Reading a modelled interface on an IS5 family transposase, one substitution at a time

The target is an IS5 family transposase from Hymenobacter; the sequence shown may be only one domain of it.

Target sequence: MGAALRHRPDARLSLGDARFDHPAGSSTFGGPKKSDPQTECLGRSQGGVSTKIHACVEAQGHAVRLIATMGQAGDTPQTLPLLAGLQPGKVLADTAYDSDENRAYCAEQGMEAVIPNRPNRVEPFALDQQTYRQRKKIEHFFGRLKQYRRLATRYEKTIVSFLGFWYIGAAMDWIT

The binder is a small protein of 71 residues.

Starting binder sequence: RRKWRIDIKRSEVPSLGMYRLDSILRATDDDGRLLESRTFELLTNIPITDADAEEQRVALQAIVDEYVASQ

In silico complex, binder last:
Amino acid sequence: MGAALRHRPDARLSLGDARFDHPAGSSTFGGPKKSDPQTECLGRSQGGVSTKIHACVEAQGHAVRLIATMGQAGDTPQTLPLLAGLQPGKVLADTAYDSDENRAYCAEQGMEAVIPNRPNRVEPFALDQQTYRQRKKIEHFFGRLKQYRRLATRYEKTIVSFLGFWYIGAAMDWIT
Amino acid sequence: RRKWRIDIKRSEVPSLGMYRLDSILRATDDDGRLLESRTFELLTNIPITDADAEEQRVALQAIVDEYVASQ
């Protein structure tokens, strides 16, 4: 096991998520036929199949870990699973990641949380603004991931599945 | 000239109720010498079998081969 980011106190990881819609139904998931109303209800939540991709990217902006979820399970930030087994010195994320649980986890692991405060926080935490600017790396990653989906669409017959798009995007990002 | 080989290992993470795909990307030269290796992992609550992971590996390998050939 040669994890590149394990136990690197000066390293930083950026966390983020984005929602991606599949074009034209997912046949790889055994997509529901319209003749089944119960399946059609599930298919509407998946008929324009919507996936939330949570990502952990390293300082150059490439994915170390992805978490791909469907349904309401992806509505919650996946901070702890994204960081499990990783020990960066700093964790960068937007305000959606500001929670007592996330901040306590960072403190317990000896990691600095570089996360802006939610508006309603009574006693706000200090934010390292200069370091926080580097969070844009995660936004750029998702921007590139969207472009790689066009390549995946051309191979849709063999990689129509939800997971194929994210594998292709992350792999192409490392390769290019 | 660089060639990329894609390997994917599937496992389960019962503590999270999830499946894990560990991807290993290896670049070699024309002589088969390893130039670099990249890894990343994907976790998902979507059920995936070993056969599904192999289908994804084959598809990804084909796309990467096409990309490399187009350079």

The structures and the verdicts on binding below are all computed; no laboratory measurement of affinity backs them.

Round 1. The substitution is L43->K, on the binder's third strand, and the model ranks it about level with the starting design, which stays the working design. L43 lies against the target's I67, while its backbone hydrogen-bonds with the backbone of L66 and A68. Lysine loses the side-chain contact but keeps both backbone bonds. Those surviving bonds may be why the charged side chain costs so little, though the whole pose also shifts, which blurs the comparison.

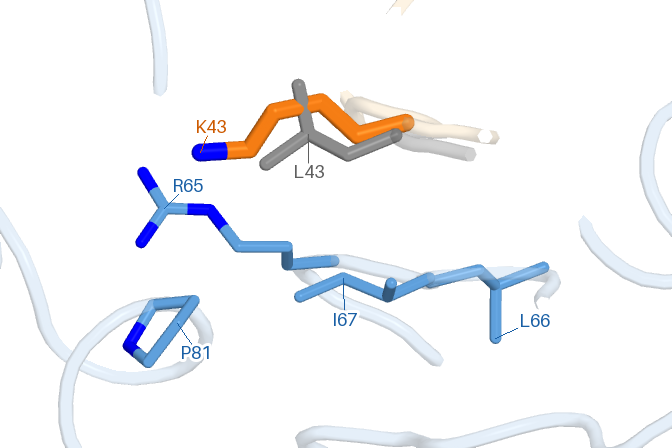
L43->K in close-up, with the old side chain gray, the new one orange and the target's R65, L66, I67 and P81 blue. The close-ups each come from a single predicted structure, whose polar contacts are dashed; only those that persist from model to model count as bonds in the text.

Round 2. F40->I, also on the third strand, leaves predicted binding essentially unchanged, and the working design stays as it was. F40 is a broad aromatic residue touching the target's V64, Y167, A170, A171 and W174. Isoleucine is smaller and gives up V64 and Y167, but still rests on A170, A171 and W174. A greasy side chain that keeps part of this contact is probably enough to hold the ranking steady.

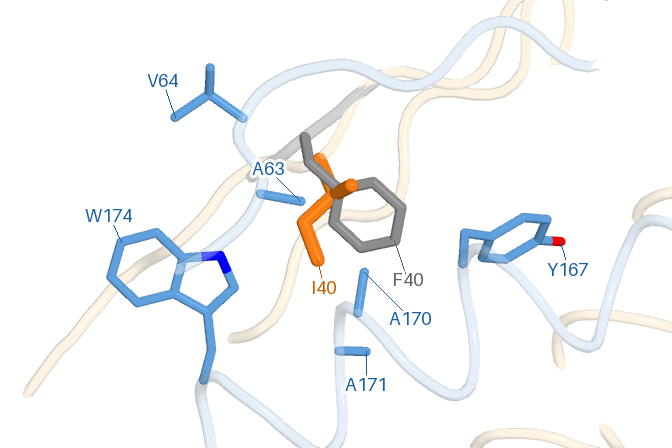
F40->I in close-up, beside the target's A63, V64, Y167, A170, A171 and W174.

Round 3. With T44->W, near the end of the third strand, computed binding neither rises nor falls appreciably, so the substitution is not carried forward. T44 touches the target's A68 and L163, and its side chain hydrogen-bonds to the backbone of A68. Tryptophan loses that bond, keeps both neighbours and adds F162. The extra hydrophobic contact plausibly offsets the missing hydrogen bond.

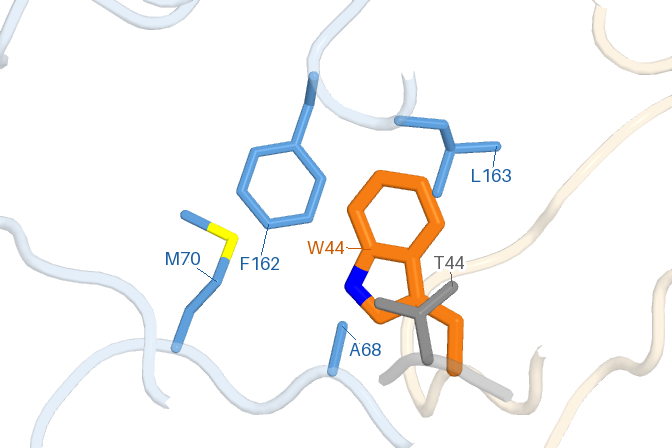
T44->W in close-up, with the target's A68, M70, F162 and L163.

Round 4. I63->A, on the binder's first helix, is rated about equal to the working design, which remains in place. I63 sits against the target's Y155 and I168. Alanine is too short to keep either contact and only grazes M172. Elsewhere, the binder's L60 and V64 both pick up contact with M172, and the backbone of N45 bonds with that of A68. These gains may compensate for the smaller side chain.

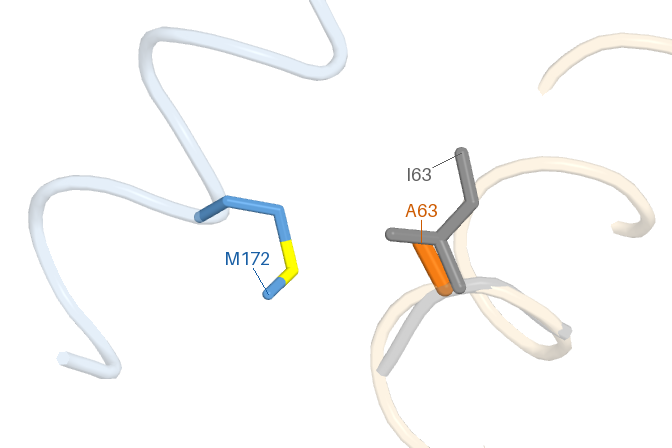
I63->A in close-up near the target's M172, with the old binder laid onto the new pose.

Round 5. L16->R, in a binder loop, makes no clear difference to the modelled interaction, and the working design is kept. L16 has only a marginal contact with the target's P81, whereas arginine rests against it more firmly. One contact at the edge of the interface is probably too little to move the prediction, even when the new side chain is longer and charged.

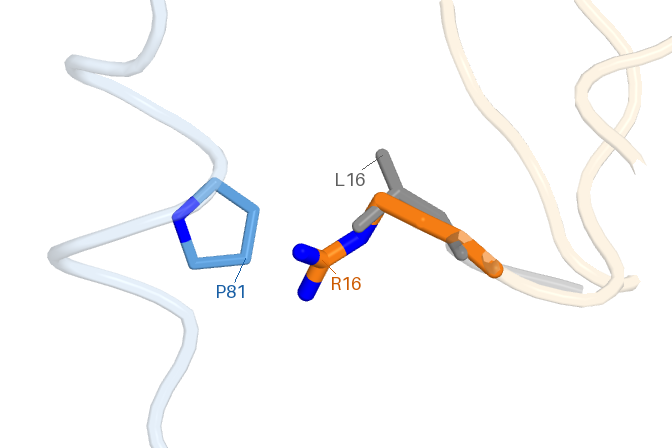
L16->R in close-up, next to the target's P81.

Round 6. I24->T, on the second strand, is a better predicted binder, and it becomes the working design. Neither isoleucine nor threonine has a lasting contact with the target, so the interface offers no direct explanation. The substitution does replace a greasy side chain with a smaller, polar one, but the contacts cannot show whether that is what helps.

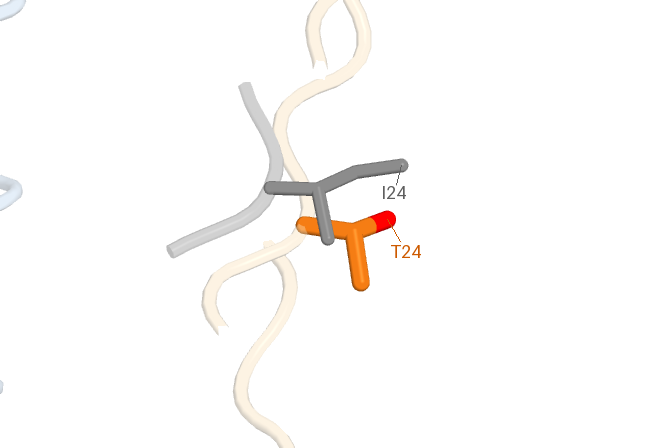
I24->T in close-up, where no target residue is near enough to be drawn.

Round 7. L25->I, next door on the second strand, is less likely to bind, by the model, and is dropped. In the working design L25 touches the target's A171, W174 and I175; isoleucine keeps A171 and I175 but loses W174. The binder's F40 also lets go of W174, and I8 loses Y167, while Q56 gains a side-chain hydrogen bond to the backbone of V160. Since the two residues are equally greasy and alike in size, the difference in shape may be what weakens the hold on W174.

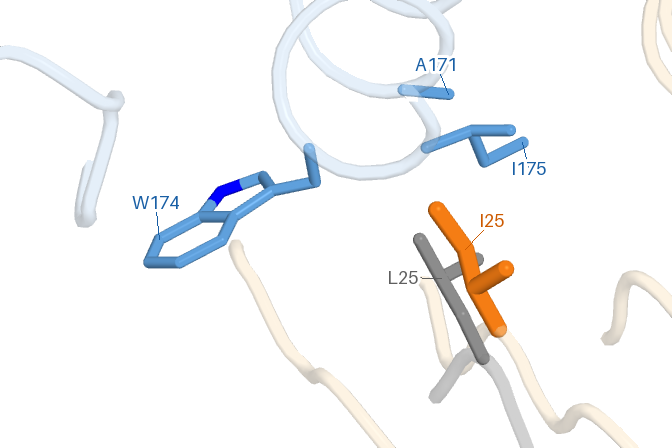
L25->I in close-up, with the target's A171, W174 and I175.

Round 8. L25->K puts a charge at the same position, and the modelled interface deteriorates; the working design does not change. Lysine keeps A171 but loses both W174 and I175, and F40 again loses W174. The pose shifts too, bringing F40 onto L66 and the binder's E66 into a salt bridge with the target's R154. A likely reason for the decline is that a charged side chain suits this hydrophobic patch poorly, and the new salt bridge does not make up for it.

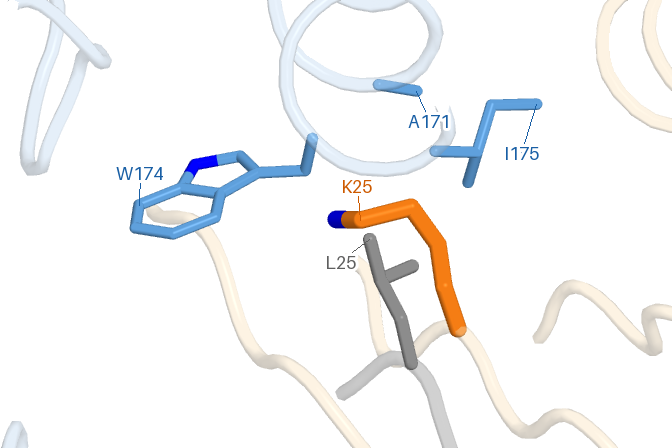
L25->K in close-up, with the target's A171, W174 and I175.

Round 9. E41->D, in the middle of the third strand, strengthens the modelled interaction and is carried forward. Glutamate forms a salt bridge with the target's R65, while its backbone bonds with that of V64 and L66. Aspartate, one carbon shorter but equally negative, keeps all of this. The binder's R20 now comes close to R65, a pairing of like charges that would not be expected to help. The listed contacts therefore do not account for the gain.

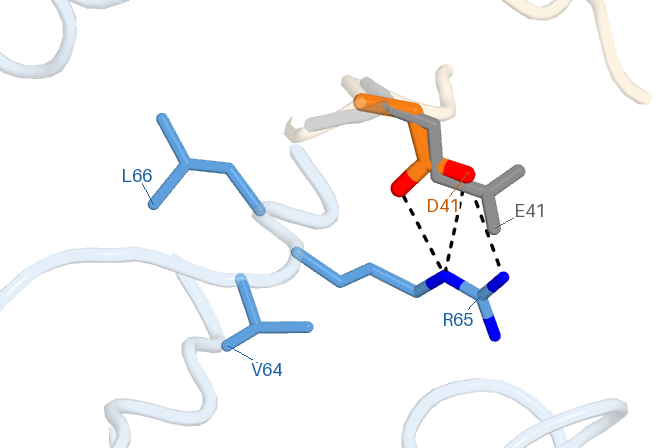
E41->D in close-up, with the target's V64, R65 and L66.

Round 10. D41->Y replaces that new aspartate with a large, neutral aromatic residue, and computed binding goes down sharply; the working design keeps D41. Tyrosine retains the backbone bonds to V64 and L66, still touches R65 and even hydrogen-bonds to it, but the salt bridge is gone. L16 also loses P81. Losing the negative charge opposite R65 is the most natural explanation, since much of the other contact at this position survives.

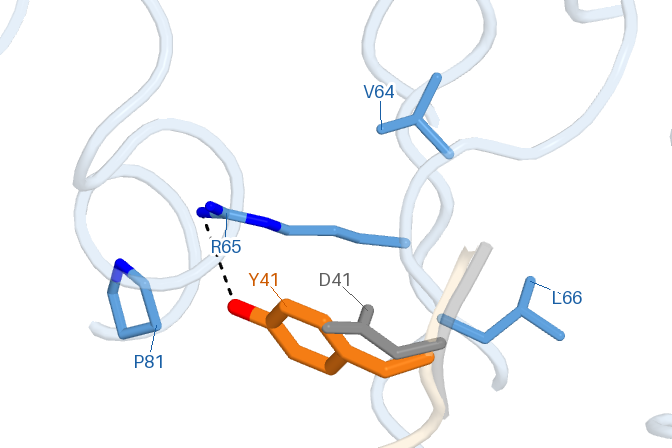
D41->Y in close-up, with the target's V64, R65, L66 and P81.

Round 11. F40->Y adds a hydroxyl group to the aromatic ring, and the model sees no real change, so phenylalanine stays. Tyrosine keeps every neighbour of F40: V64, Y167, A170, A171 and W174. It also gains side-chain hydrogen bonds to the backbone of Y167 and A171. On paper that looks like an addition at no cost, yet the ranking does not move, and the contacts do not say why.

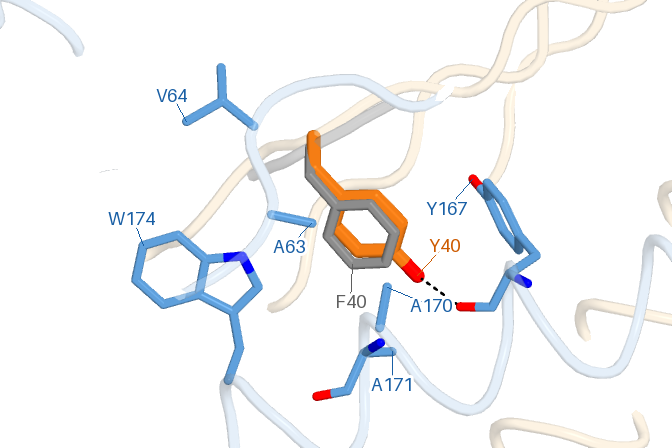
F40->Y in close-up, with the target's A63, V64, Y167, A170, A171 and W174.

Round 12. E36->R, at the start of the third strand, is more likely to bind, by the model, and becomes part of the working design. E36 has no lasting contact with the target. Arginine lies against W174 and hydrogen-bonds through its side chain to the backbone of W174 and I175. Nearby, the binder's R38 gains a salt bridge with the target's E58, and W4 reaches W174, while F40 loses A170 and W174. The new bonds made by the long, polar arginine probably contribute to the gain.

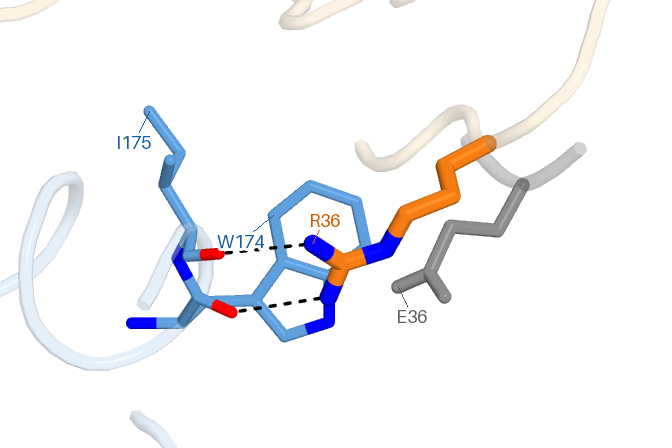
E36->R in close-up, with the target's W174 and I175.

Round 13. D41->G removes the side chain opposite R65 altogether, and the result is a far poorer predicted binder; D41 stays. Glycine keeps a backbone bond with L66 but loses the one with V64, along with the salt bridge and all contact with R65. L16, L43 and I63 each lose a contact as well, though F40 regains A170. As with tyrosine here, the missing negative charge is a likely part of the cause.

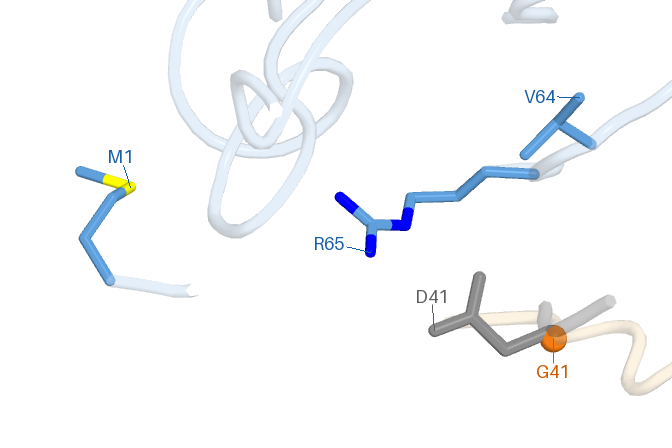
D41->G in close-up, with the target's M1, V64 and R65.

Round 14. Y67->K, towards the end of the first helix, lowers predicted binding, and the working design is unchanged. Y67 touches the target's M172, I175 and T176; lysine holds on to M172 alone. W4, L25 and R36 all lose contact with W174, although F40 recovers it. Swapping a broad aromatic ring for a slim, charged chain probably gives up useful surface at this end of the target.

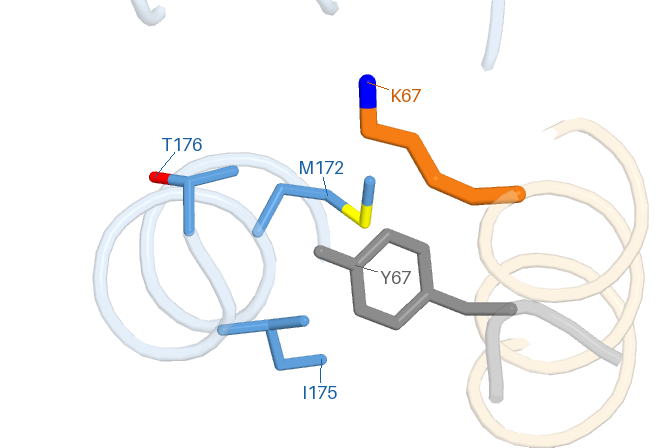
Y67->K in close-up, with the target's M172, I175 and T176.

Round 15. With T44->P, the modelled interface becomes much worse, and threonine is retained. Proline loses the side-chain hydrogen bond to the backbone of A68, loses L163, and keeps only a faint touch on A68. The pose shifts, and contacts made by R38, N45 and Q56 disappear. Tryptophan at this position also lacked the hydrogen bond but kept its neighbours, so the damage here may come from losing bond and contact together.

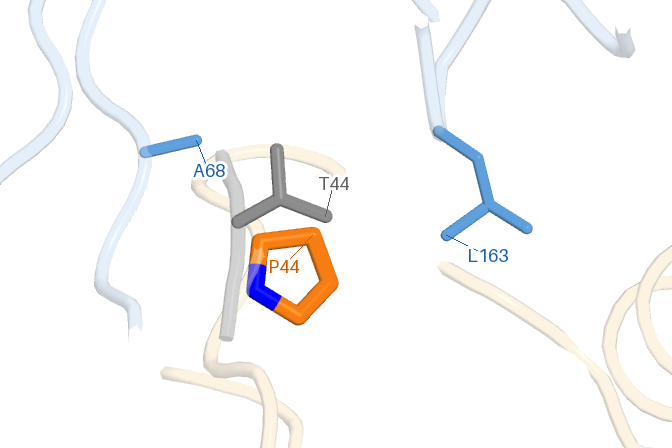
T44->P in close-up, with the target's A68 and L163.

Round 16. P47->K, in the loop after the third strand, is a poorer predicted binder than the working design, which keeps its proline. P47 rests against the target's Q38, while lysine finds no lasting partner. The backbone bond between N45 and A68 is lost too, though F40 gains A170 and V64 gains I175. Losing the compact proline's contact may explain part of the drop.

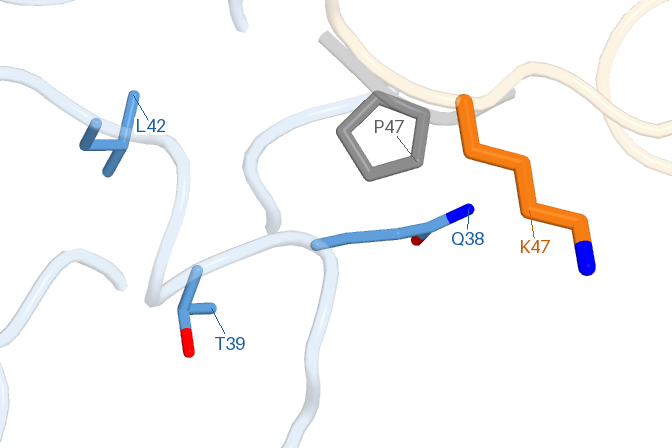
P47->K in close-up, with the target's Q38, T39 and L42.

The best design overall is the one standing after round 12, carrying I24->T, E41->D and E36->R. It is predicted to bind far better than the starting binder, and its modelled interface is a confident one.

Final binder sequence: RRKWRIDIKRSEVPSLGMYRLDSTLRATDDDGRLLRSRTFDLLTNIPITDADAEEQRVALQAIVDEYVASQ

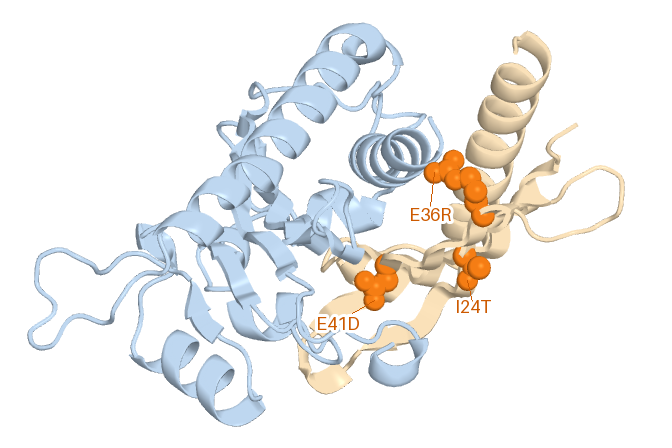
The whole final complex, with the target pale blue, the binder pale orange and the side chains that differ from the start shown as orange spheres.

What does this target want from a binder? The predictions favor a third strand running alongside the target's V64 to A68, with an acidic side chain at position 41 facing R65. Aspartate ranks above glutamate there, for reasons the contacts do not reveal, while tyrosine and glycine, which both lack the charge, fare far worse. At position 36, a long side chain that can hydrogen-bond to the backbone of W174 and I175 is favored; arginine does this, and glutamate does not.

Around A171, W174 and I175 the target presents a largely hydrophobic surface. Position 25 favors leucine over both isoleucine and lysine, and position 67 favors tyrosine over lysine. Position 40 is more forgiving: phenylalanine, isoleucine and tyrosine rank alike, all of them able to rest on A171.

Position 44 accepts threonine or tryptophan, which both stay against A68 and L163, but proline is best avoided. In the following loop, proline at 47 is preferred to lysine. Positions 16, 43 and 63 each tolerated the one substitution tried, though only in the starting design, so that freedom may not carry over to the final one. Threonine at 24 is favored over isoleucine without touching the target, a reminder that contacts alone do not explain every prediction.